# Mutating a minibinder against a Rufibacter response regulator

The target is a response regulator from Rufibacter, possibly a single domain of it.

Target sequence: MRSFNKVFLIDDDELHNFLCESIIRNHGFASSVSSFQWAEEALETLQKIALQEPASLPEIIFLDINIPGMNGWDFIEEFQKLPVTITQSCQLFVLSSVVDDKYGNYFPHSTVVRDYFSKPFTTDILDIIYDLHSEQQVG

Starting binder: MSKEERRRLFRQYVQEYLDLVALLVEAEKLIEAADEGEREVYERRRDELVARMEAAEEKIREIMRMAQ

Structure prediction before any mutation:
Amino acid sequence: MRSFNKVFLIDDDELHNFLCESIIRNHGFASSVSSFQWAEEALETLQKIALQEPASLPEIIFLDINIPGMNGWDFIEEFQKLPVTITQSCQLFVLSSVVDDKYGNYFPHSTVVRDYFSKPFTTDILDIIYDLHSEQQVG
Amino acid sequence: MSKEERRRLFRQYVQEYLDLVALLVEAEKLIEAADEGEREVYERRRDELVARMEAAEEKIREIMRMAQ
Repeated sequence: MRSFNKVFLIDDDELHNFLCESIIRNHGFASSVSSFQWAEEALETLQKIALQEPASLPEIIFLDINIPGMNGWDFIEEFQKLPVTITQSCQLFVLSSVVDDKYGNYFPHSTVVRDYFSKPFTTDILDIIYDLHSEQQVG
Repeated sequence: MSKEERRRLFRQYVQEYLDLVALLVEAEKLIEAADEGEREVYERRRDELVARMEAAEEKIREIMRMAQ
């Protein structure tokens, strides 16, 4: 399985972002990782890349649902409004707390969210994503 | 603070503590695999995790004292 080219991490916790970037790089999951502490900044960056260099869009986006300001729900809503070239190119994965079951129970209707994972971010999440892509390649 | 709010905060900090433990395991893997130059950076970040774990534990104890 080839590694992905670019990943976005959207989480207001700088320490979590640092460790997640390190985990991703050390695993070999992706060649490039960009982290954003503000959902607005991530959204603006996606739009800029789509206009200027669409081939540089991230293949994977990890989104913490619980961030201040434009929260993860607001991000998902705005992401859905983007051109289909972005929403089909970027696989959006949502990270949520294990104790908040409503996110898992209420998201089967979102067409832009590929899947939901429990926090914290570990290599298990990366392995699951690899397995999903391996199964698709066989089919 | 209501009983419902105390229980919610208790669950929140317990979950935070458990999340930090899982990240600590990942940080230890990074330290073990790291080159000499990177190891000190990862060790400093691991120490930040430990400090957060201690803070979460203290919050849990504070909430438990309120329930008495």

Every structure and binding outcome here is computed rather than measured.

## p.Asp19Ser + p.Glu48Lys + p.Leu49Met

Q: What would you expect from applying p.Asp19Ser + p.Glu48Lys + p.Leu49Met to the binder?

A: Expect much weaker binding, so the starting design stays. In it, Asp19 on helix 1 rests against the target's Pro120. On helix 2, Glu48 and Leu49 meet the target's Leu15, and Leu49 also reaches the target's Leu19. The mutant has no reliable placement, leaving the cause open.

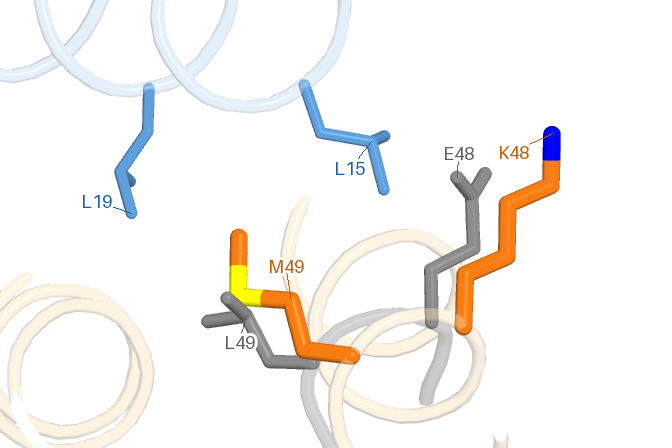
Binder mutations p.Leu49Met + p.Glu48Lys near target Leu15 and Leu19, with old side chains gray, new ones orange and target residues blue. Dashes in these pictures mark polar contacts in a single prediction; the text goes by what most predictions agree on, which may be fewer bonds.

## p.Gln15Leu + p.Glu26His + p.Ala27Leu

Q: Is p.Gln15Leu + p.Glu26His + p.Ala27Leu expected to enhance or reduce affinity?

A: It is expected to reduce it sharply. On helix 1, position 15 loses the target's Val98 and Val99, while position 26 keeps the target's Ile23 but loses its Thr122. The binder's Leu30 also leaves the target's Ser22 and Ile23. The larger Leu27 gains hydrophobic packing with the target's Leu19, apparently too little to compensate.

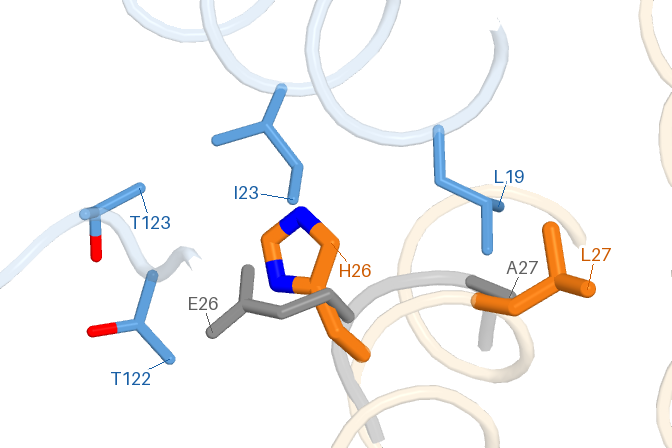
Binder mutations p.Glu26His + p.Ala27Leu near target Leu19, Ile23 and Thr122.

## p.Leu23Val + p.Glu26Asp + p.Leu49Val

Q: Is predicted binding impaired by p.Leu23Val + p.Glu26Asp + p.Leu49Val?

A: Yes, severely, and no convincing complex emerges. Each mutation shortens a contacting side chain, including Leu23, which lies against the target's His16 and Pro120. Lost reach may matter, though these three changes cannot be separated.

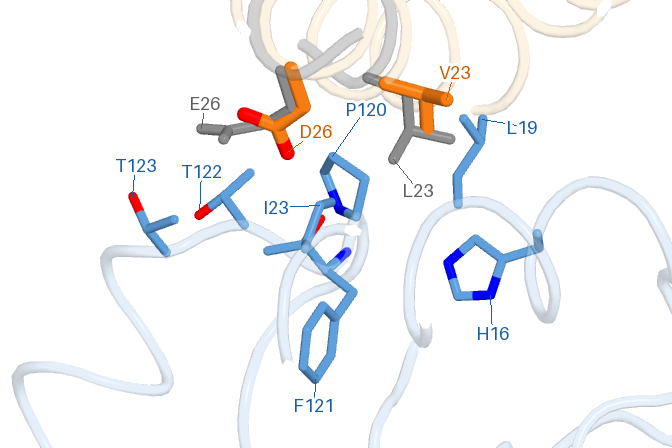
Binder mutations p.Glu26Asp + p.Leu23Val, overlaid on the earlier pose, near target His16, Ile23, Pro120 and Thr122.

## p.Glu26Thr + p.Lys29Ser + p.Leu49Tyr

Q: What would you expect from p.Glu26Thr + p.Lys29Ser + p.Leu49Tyr?

A: Expect far weaker binding, with no dependable pose. Lys29 only grazes the target's Thr123, so the other sites seem likelier causes. Threonine shortens position 26, and tyrosine brings a bulky ring and hydroxyl to where Leu49 meets the target's leucines.

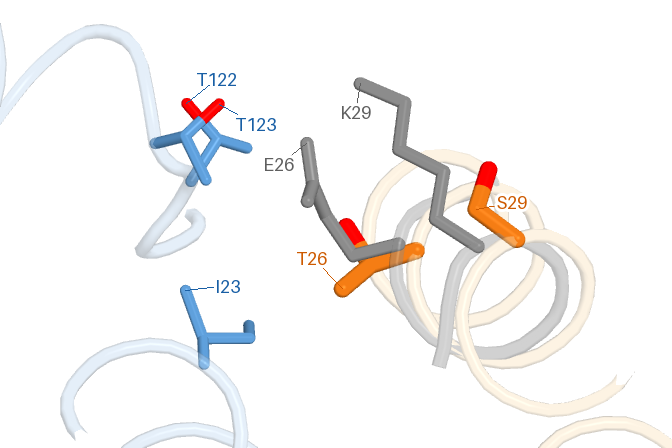
Binder mutations p.Glu26Thr + p.Lys29Ser, overlaid on the earlier pose, near target Ile23, Thr122 and Thr123.

## p.Gln15Asn + p.Asp19Tyr + p.Leu49Ser

Q: Is p.Gln15Asn + p.Asp19Tyr + p.Leu49Ser expected to raise or lower affinity?

A: It is expected to lower it greatly, and the binder's position is uncertain. The mutations shorten the side chain facing the target's Val98 and Val99, add bulk beside its Pro120, and remove a hydrophobic partner for its Leu15 and Leu19. Methionine, valine, tyrosine and serine at binder position 49 all accompany large losses, suggesting that leucine's shape matters.

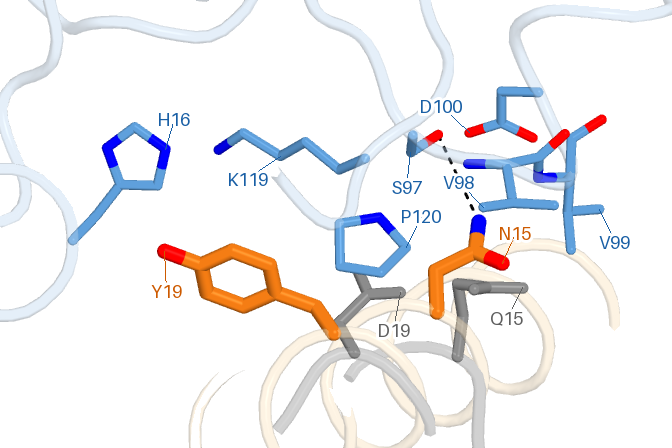
Binder mutations p.Gln15Asn + p.Asp19Tyr near target Val98, Val99 and Pro120.

## p.Ala22Phe + p.Arg45Tyr + p.Arg52Tyr

Q: Does p.Ala22Phe + p.Arg45Tyr + p.Arg52Tyr impair modelled binding?

A: Yes, heavily. Originally, Ala22 sits against the target's Pro120, while Arg45 and Arg52 on helix 2 form salt bridges with the target's Glu14 and Asp13, respectively. The mutant adopts another pose, where none of the new rings holds a contact. Crowding at position 22 and lost charge pairing are both plausible causes.

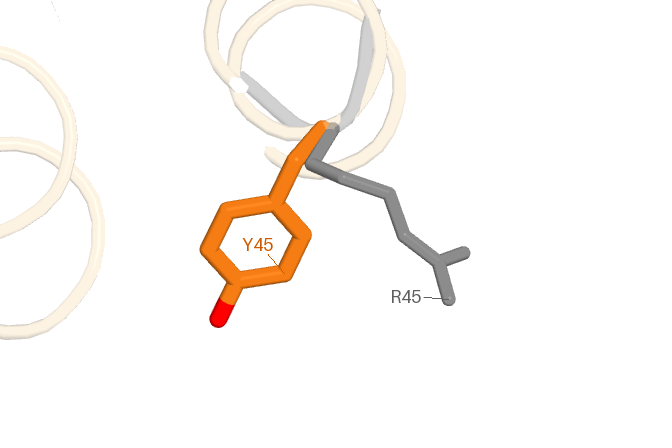
Binder mutation p.Arg45Tyr, with the old binder overlaid on the new pose and no target residue near enough to draw.

## p.Asp19Glu + p.Glu26Asp + p.Arg45Lys

Q: What would you expect from p.Asp19Glu + p.Glu26Asp + p.Arg45Lys?

A: Expect weaker binding, although every charge is conserved. Glu19 adds a contact with the target's Lys119, but Asp26 loses the target's Thr122. Lys45 still lies against the target's Leu15 and Phe18, without the salt bridge. The binder's Leu23 and Leu30 also lose the target's His16 and Ile23, respectively.

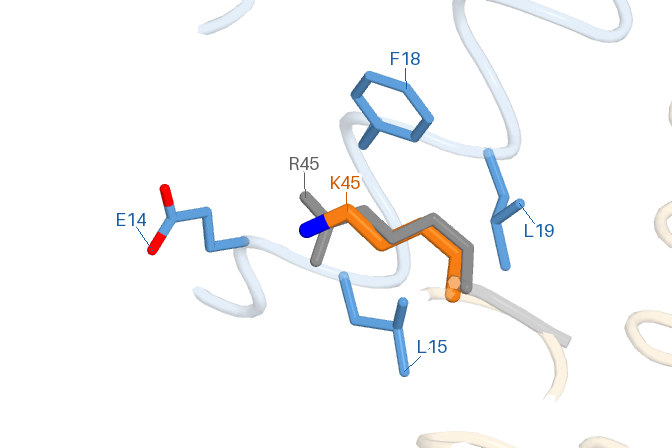
Binder mutation p.Arg45Lys near target Glu14, Leu15 and Phe18.

## p.Phe10Tyr + p.Asp19Glu + p.Arg45Ala

Q: Is p.Phe10Tyr + p.Asp19Glu + p.Arg45Ala expected to enhance or reduce affinity?

A: It is expected to enhance it, making this mutant the best design so far, with all three mutations carried forward. Glu19 trades the target's Pro120 for its Lys119 and a hydrogen bond to its Ser97, plausibly through greater length. Ala45 retains only the target's Phe18, and position 10 makes no lasting contact before or after.

The salt bridge to the target's Glu14 thus looks dispensable. Since the previous mutant also has Glu19, its loss may owe more to Asp26.

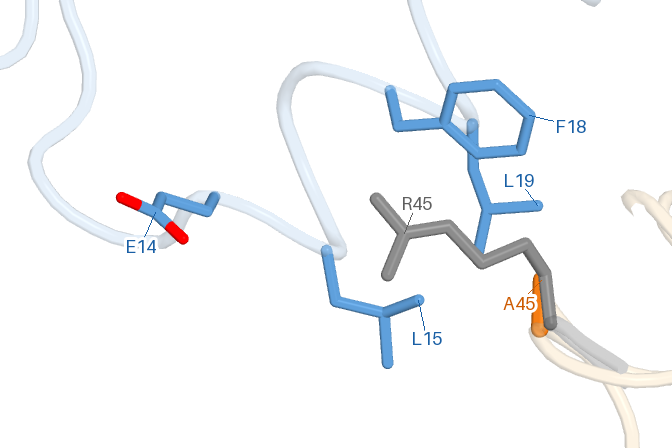
Binder mutation p.Arg45Ala near target Glu14, Leu15 and Phe18.

## p.Glu26Trp + p.Val41Ala + p.Ala45Arg

Q: Is predicted binding impaired by p.Glu26Trp + p.Val41Ala + p.Ala45Arg?

A: Yes, badly, relative to the best design so far. Trp26 keeps the target's Ile23 but shifts from its Thr122 to its Thr123. Shrinking Val41 on helix 2 removes hydrophobic packing against the target's Phe18. Arg45 restores its salt bridge and the binder's Leu23 gains the target's Leu19, yet these do not rescue the mutant.

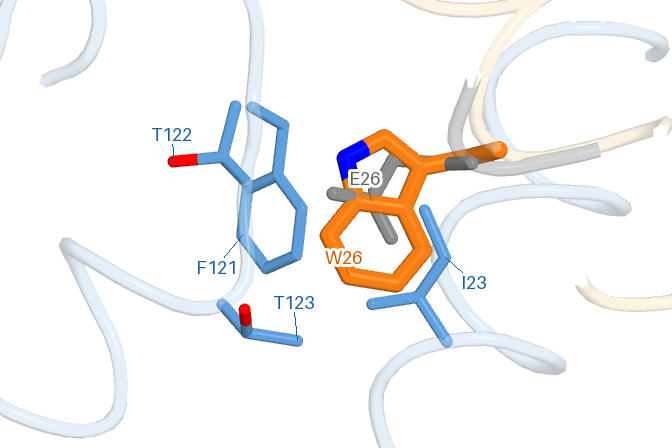
Binder mutation p.Glu26Trp near target Ile23, Thr122 and Thr123.

## p.Glu19Gln + p.Tyr42His + p.Ala45Gln

Q: What would you expect from p.Glu19Gln + p.Tyr42His + p.Ala45Gln?

A: Expect roughly unchanged binding, so the mutations are not kept. Beforehand, Tyr42 on helix 2 lies against the target's Phe18 and Ser22 and hydrogen-bonds to its Arg25. The mutant docks differently, with no stable contact from any mutated position. The contacts do not explain the tie.

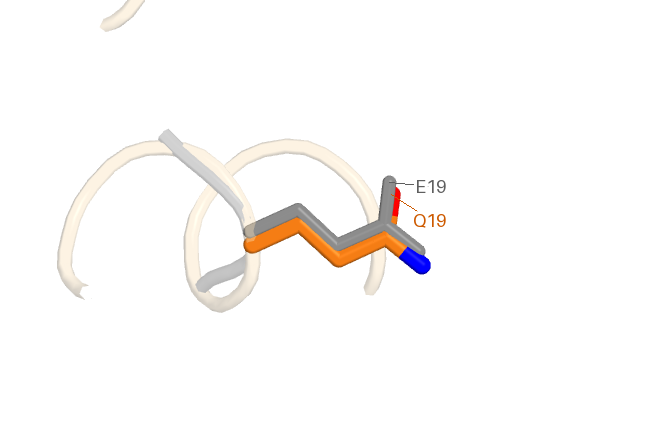
Binder mutation p.Glu19Gln, with the old binder overlaid on the new pose and no target residue near enough to draw.

## p.Gln15Arg + p.Glu26Asp + p.Glu32Lys

Q: Is p.Gln15Arg + p.Glu26Asp + p.Glu32Lys expected to raise or lower affinity?

A: It is expected to lower it steeply. Arg15 preserves the contact with the target's Val98, and position 32 stays off the interface. Asp26 again loses the target's Thr122, suggesting that it is too short, although the added positive charge could also contribute.

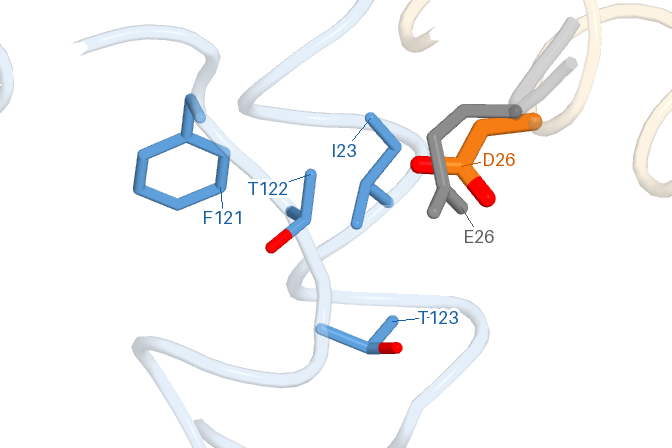
Binder mutation p.Glu26Asp near target Ile23 and Thr122.

## p.Leu23Ile + p.Glu26Met + p.Tyr42Gln

Q: Does p.Leu23Ile + p.Glu26Met + p.Tyr42Gln impair modelled binding?

A: Yes, it does, for reasons the contacts leave unclear. Ile23 of the binder gains the target's Pro120, and Met26 keeps the target's Ile23 and Thr122. Gln42 still meets the target's Phe18, hydrogen-bonding to its Ser22 instead of its Arg25. Losing the carboxylate at 26 or the ring at 42 may matter, as may the altered branching at 23.

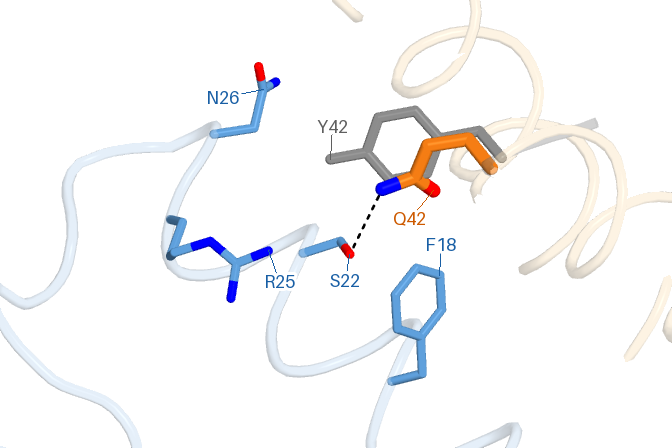
Binder mutation p.Tyr42Gln near target Phe18, Ser22 and Arg25.

## p.Glu26His + p.Leu30Trp + p.Arg52Ile

Q: What would you expect from p.Glu26His + p.Leu30Trp + p.Arg52Ile?

A: Expect much weaker binding, with no trustworthy placement. Besides replacing Glu26, the mutant puts a large ring where Leu30 fits against the target's Ser22 and Asn26. Isoleucine at 52 also cannot pair with the target's Asp13. Any of these could be responsible.

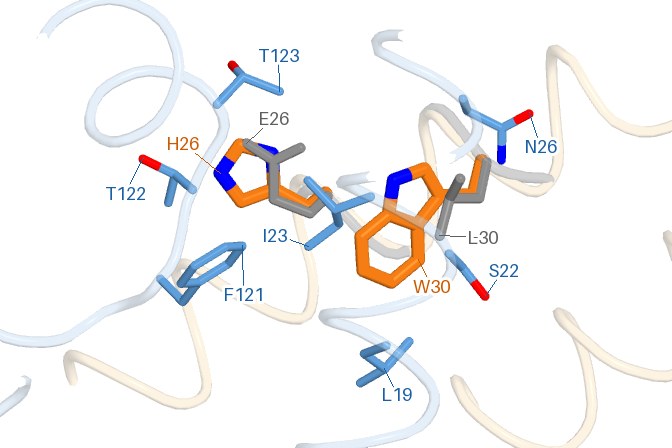
Binder mutations p.Leu30Trp + p.Glu26His, overlaid on the earlier pose, near target Ser22, Ile23, Asn26 and Thr122.

## p.Arg8His + p.Gln12Glu + p.Ala22Gly

Q: Is p.Arg8His + p.Gln12Glu + p.Ala22Gly expected to enhance or reduce affinity?

A: It is expected to enhance it, and all three helix 1 mutations join the best design so far. Position 8 remains out of contact, Glu12 now brushes the target's Val99, and Gly22 touches the target's Pro120 more lightly than alanine does. The unchanged Glu26 gains a hydrogen bond to the backbone of the target's Thr123. Removing the methyl group at 22 may let the helix settle into that arrangement, though no mutant tests this alone.

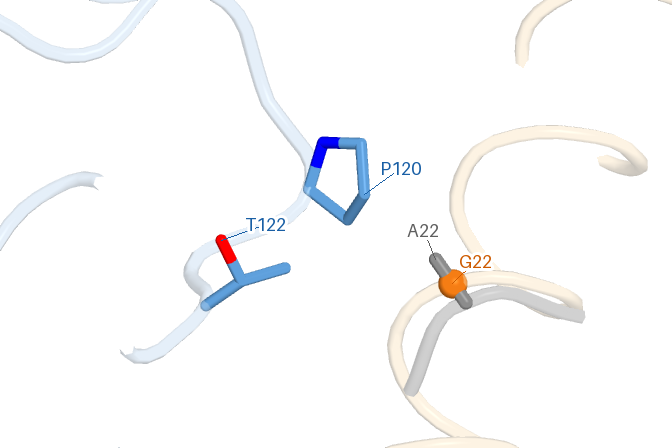
Binder mutation p.Ala22Gly near target Pro120 and Thr122.

## p.Glu12Gln + p.Val41Ile + p.Ala45Arg

Q: Is predicted binding impaired by p.Glu12Gln + p.Val41Ile + p.Ala45Arg?

A: No, it is about the same, and the best design so far stands. Gln12 gives up the faint contact with the target's Val99, while Ile41 maintains packing on its Phe18. Arg45 regains the target's Glu14 and Leu15 without a net benefit. Because arginine is tolerated here, the earlier loss with p.Glu26Trp + p.Val41Ala + p.Ala45Arg probably stems from position 26 or 41.

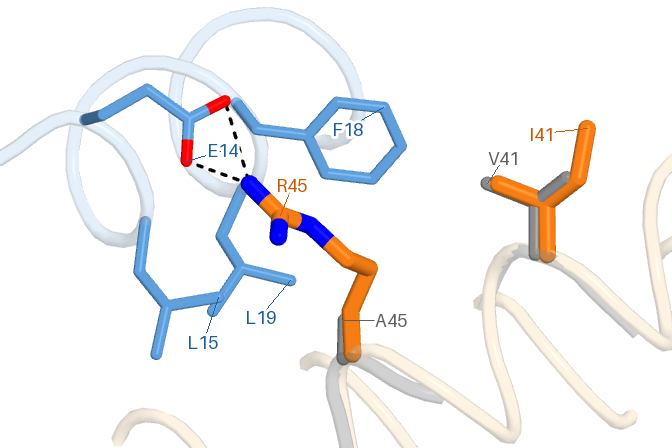
Binder mutations p.Ala45Arg + p.Val41Ile near target Glu14, Leu15 and Phe18.

## p.Glu26Leu + p.Ala45Glu + p.Arg52Gln

Q: What would you expect from p.Glu26Leu + p.Ala45Glu + p.Arg52Gln?

A: Expect far weaker binding. The pose changes, and all three positions lose their contacts. Leucine's side chain cannot hydrogen-bond to the target's Thr123 backbone, and glutamine cannot form a salt bridge with its Asp13. Glu45 might also be repelled by the target's Glu14.

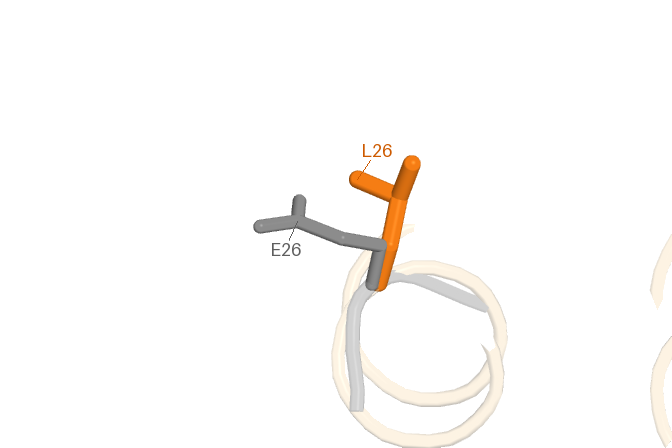
Binder mutation p.Glu26Leu, with the old binder overlaid on the new pose and no target residue near enough to draw.

## p.Arg11Tyr + p.Glu19Pro + p.Leu23Ile

Q: Is p.Arg11Tyr + p.Glu19Pro + p.Leu23Ile expected to raise or lower affinity?

A: It is expected to lower it, so these mutations are dropped. Positions 11 and 15 both lose the target's Val99, and position 23 moves from the target's His16 to its Leu19. Pro19 only skims the target's Ser97, Lys119 and Pro120. Lacking a backbone NH, proline may also distort helix 1.

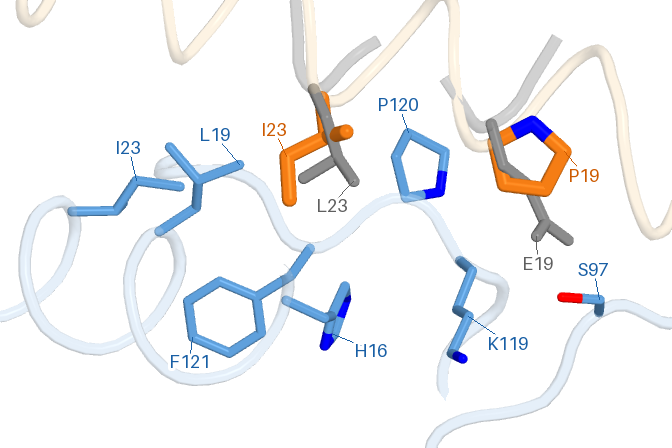
Binder mutations p.Leu23Ile + p.Glu19Pro near target His16, Leu19, Lys119 and Pro120.

## The final design and what the target favors

The best design overall carries p.Arg8His + p.Phe10Tyr + p.Gln12Glu + p.Asp19Glu + p.Ala22Gly + p.Arg45Ala. It is predicted to bind far better than the start, with a confidently modelled interface.

Final binder: MSKEERRHLYREYVQEYLELVGLLVEAEKLIEAADEGEREVYERARDELVARMEAAEEKIREIMRMAQ

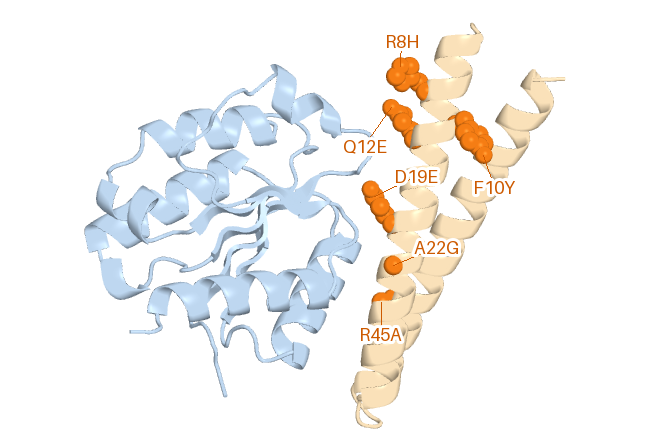
The final complex, with the target pale blue, the binder pale orange and side chains that differ from the start as orange spheres.

Because mutations always come in groups, individual preferences are inferences. On helix 1, the predictions favor Glu26, long enough to span the target's Ile23 and Thr122 and able to hydrogen-bond to its Thr123 backbone. Every mutant replacing it fares worse. They also favor Gln15 against the target's Val98 and Val99, Glu19 beside its Lys119, Leu23 against its His16, and Leu30 against its Ser22, Ile23 and Asn26. Position 22, by the target's Pro120, does best when tiny.

On helix 2, the predictions favor Leu49 against the target's Leu15 and Leu19, flanked by Glu48, and Arg52 paired with the target's Asp13. The target's Phe18 suits valine or isoleucine at 41 alongside Tyr42, while position 45 accepts alanine or arginine.

The predictions argue against replacing Glu26, Leu49 or Arg52, placing bulky rings at 22 or 30, using valine or isoleucine at 23, or putting proline at 19.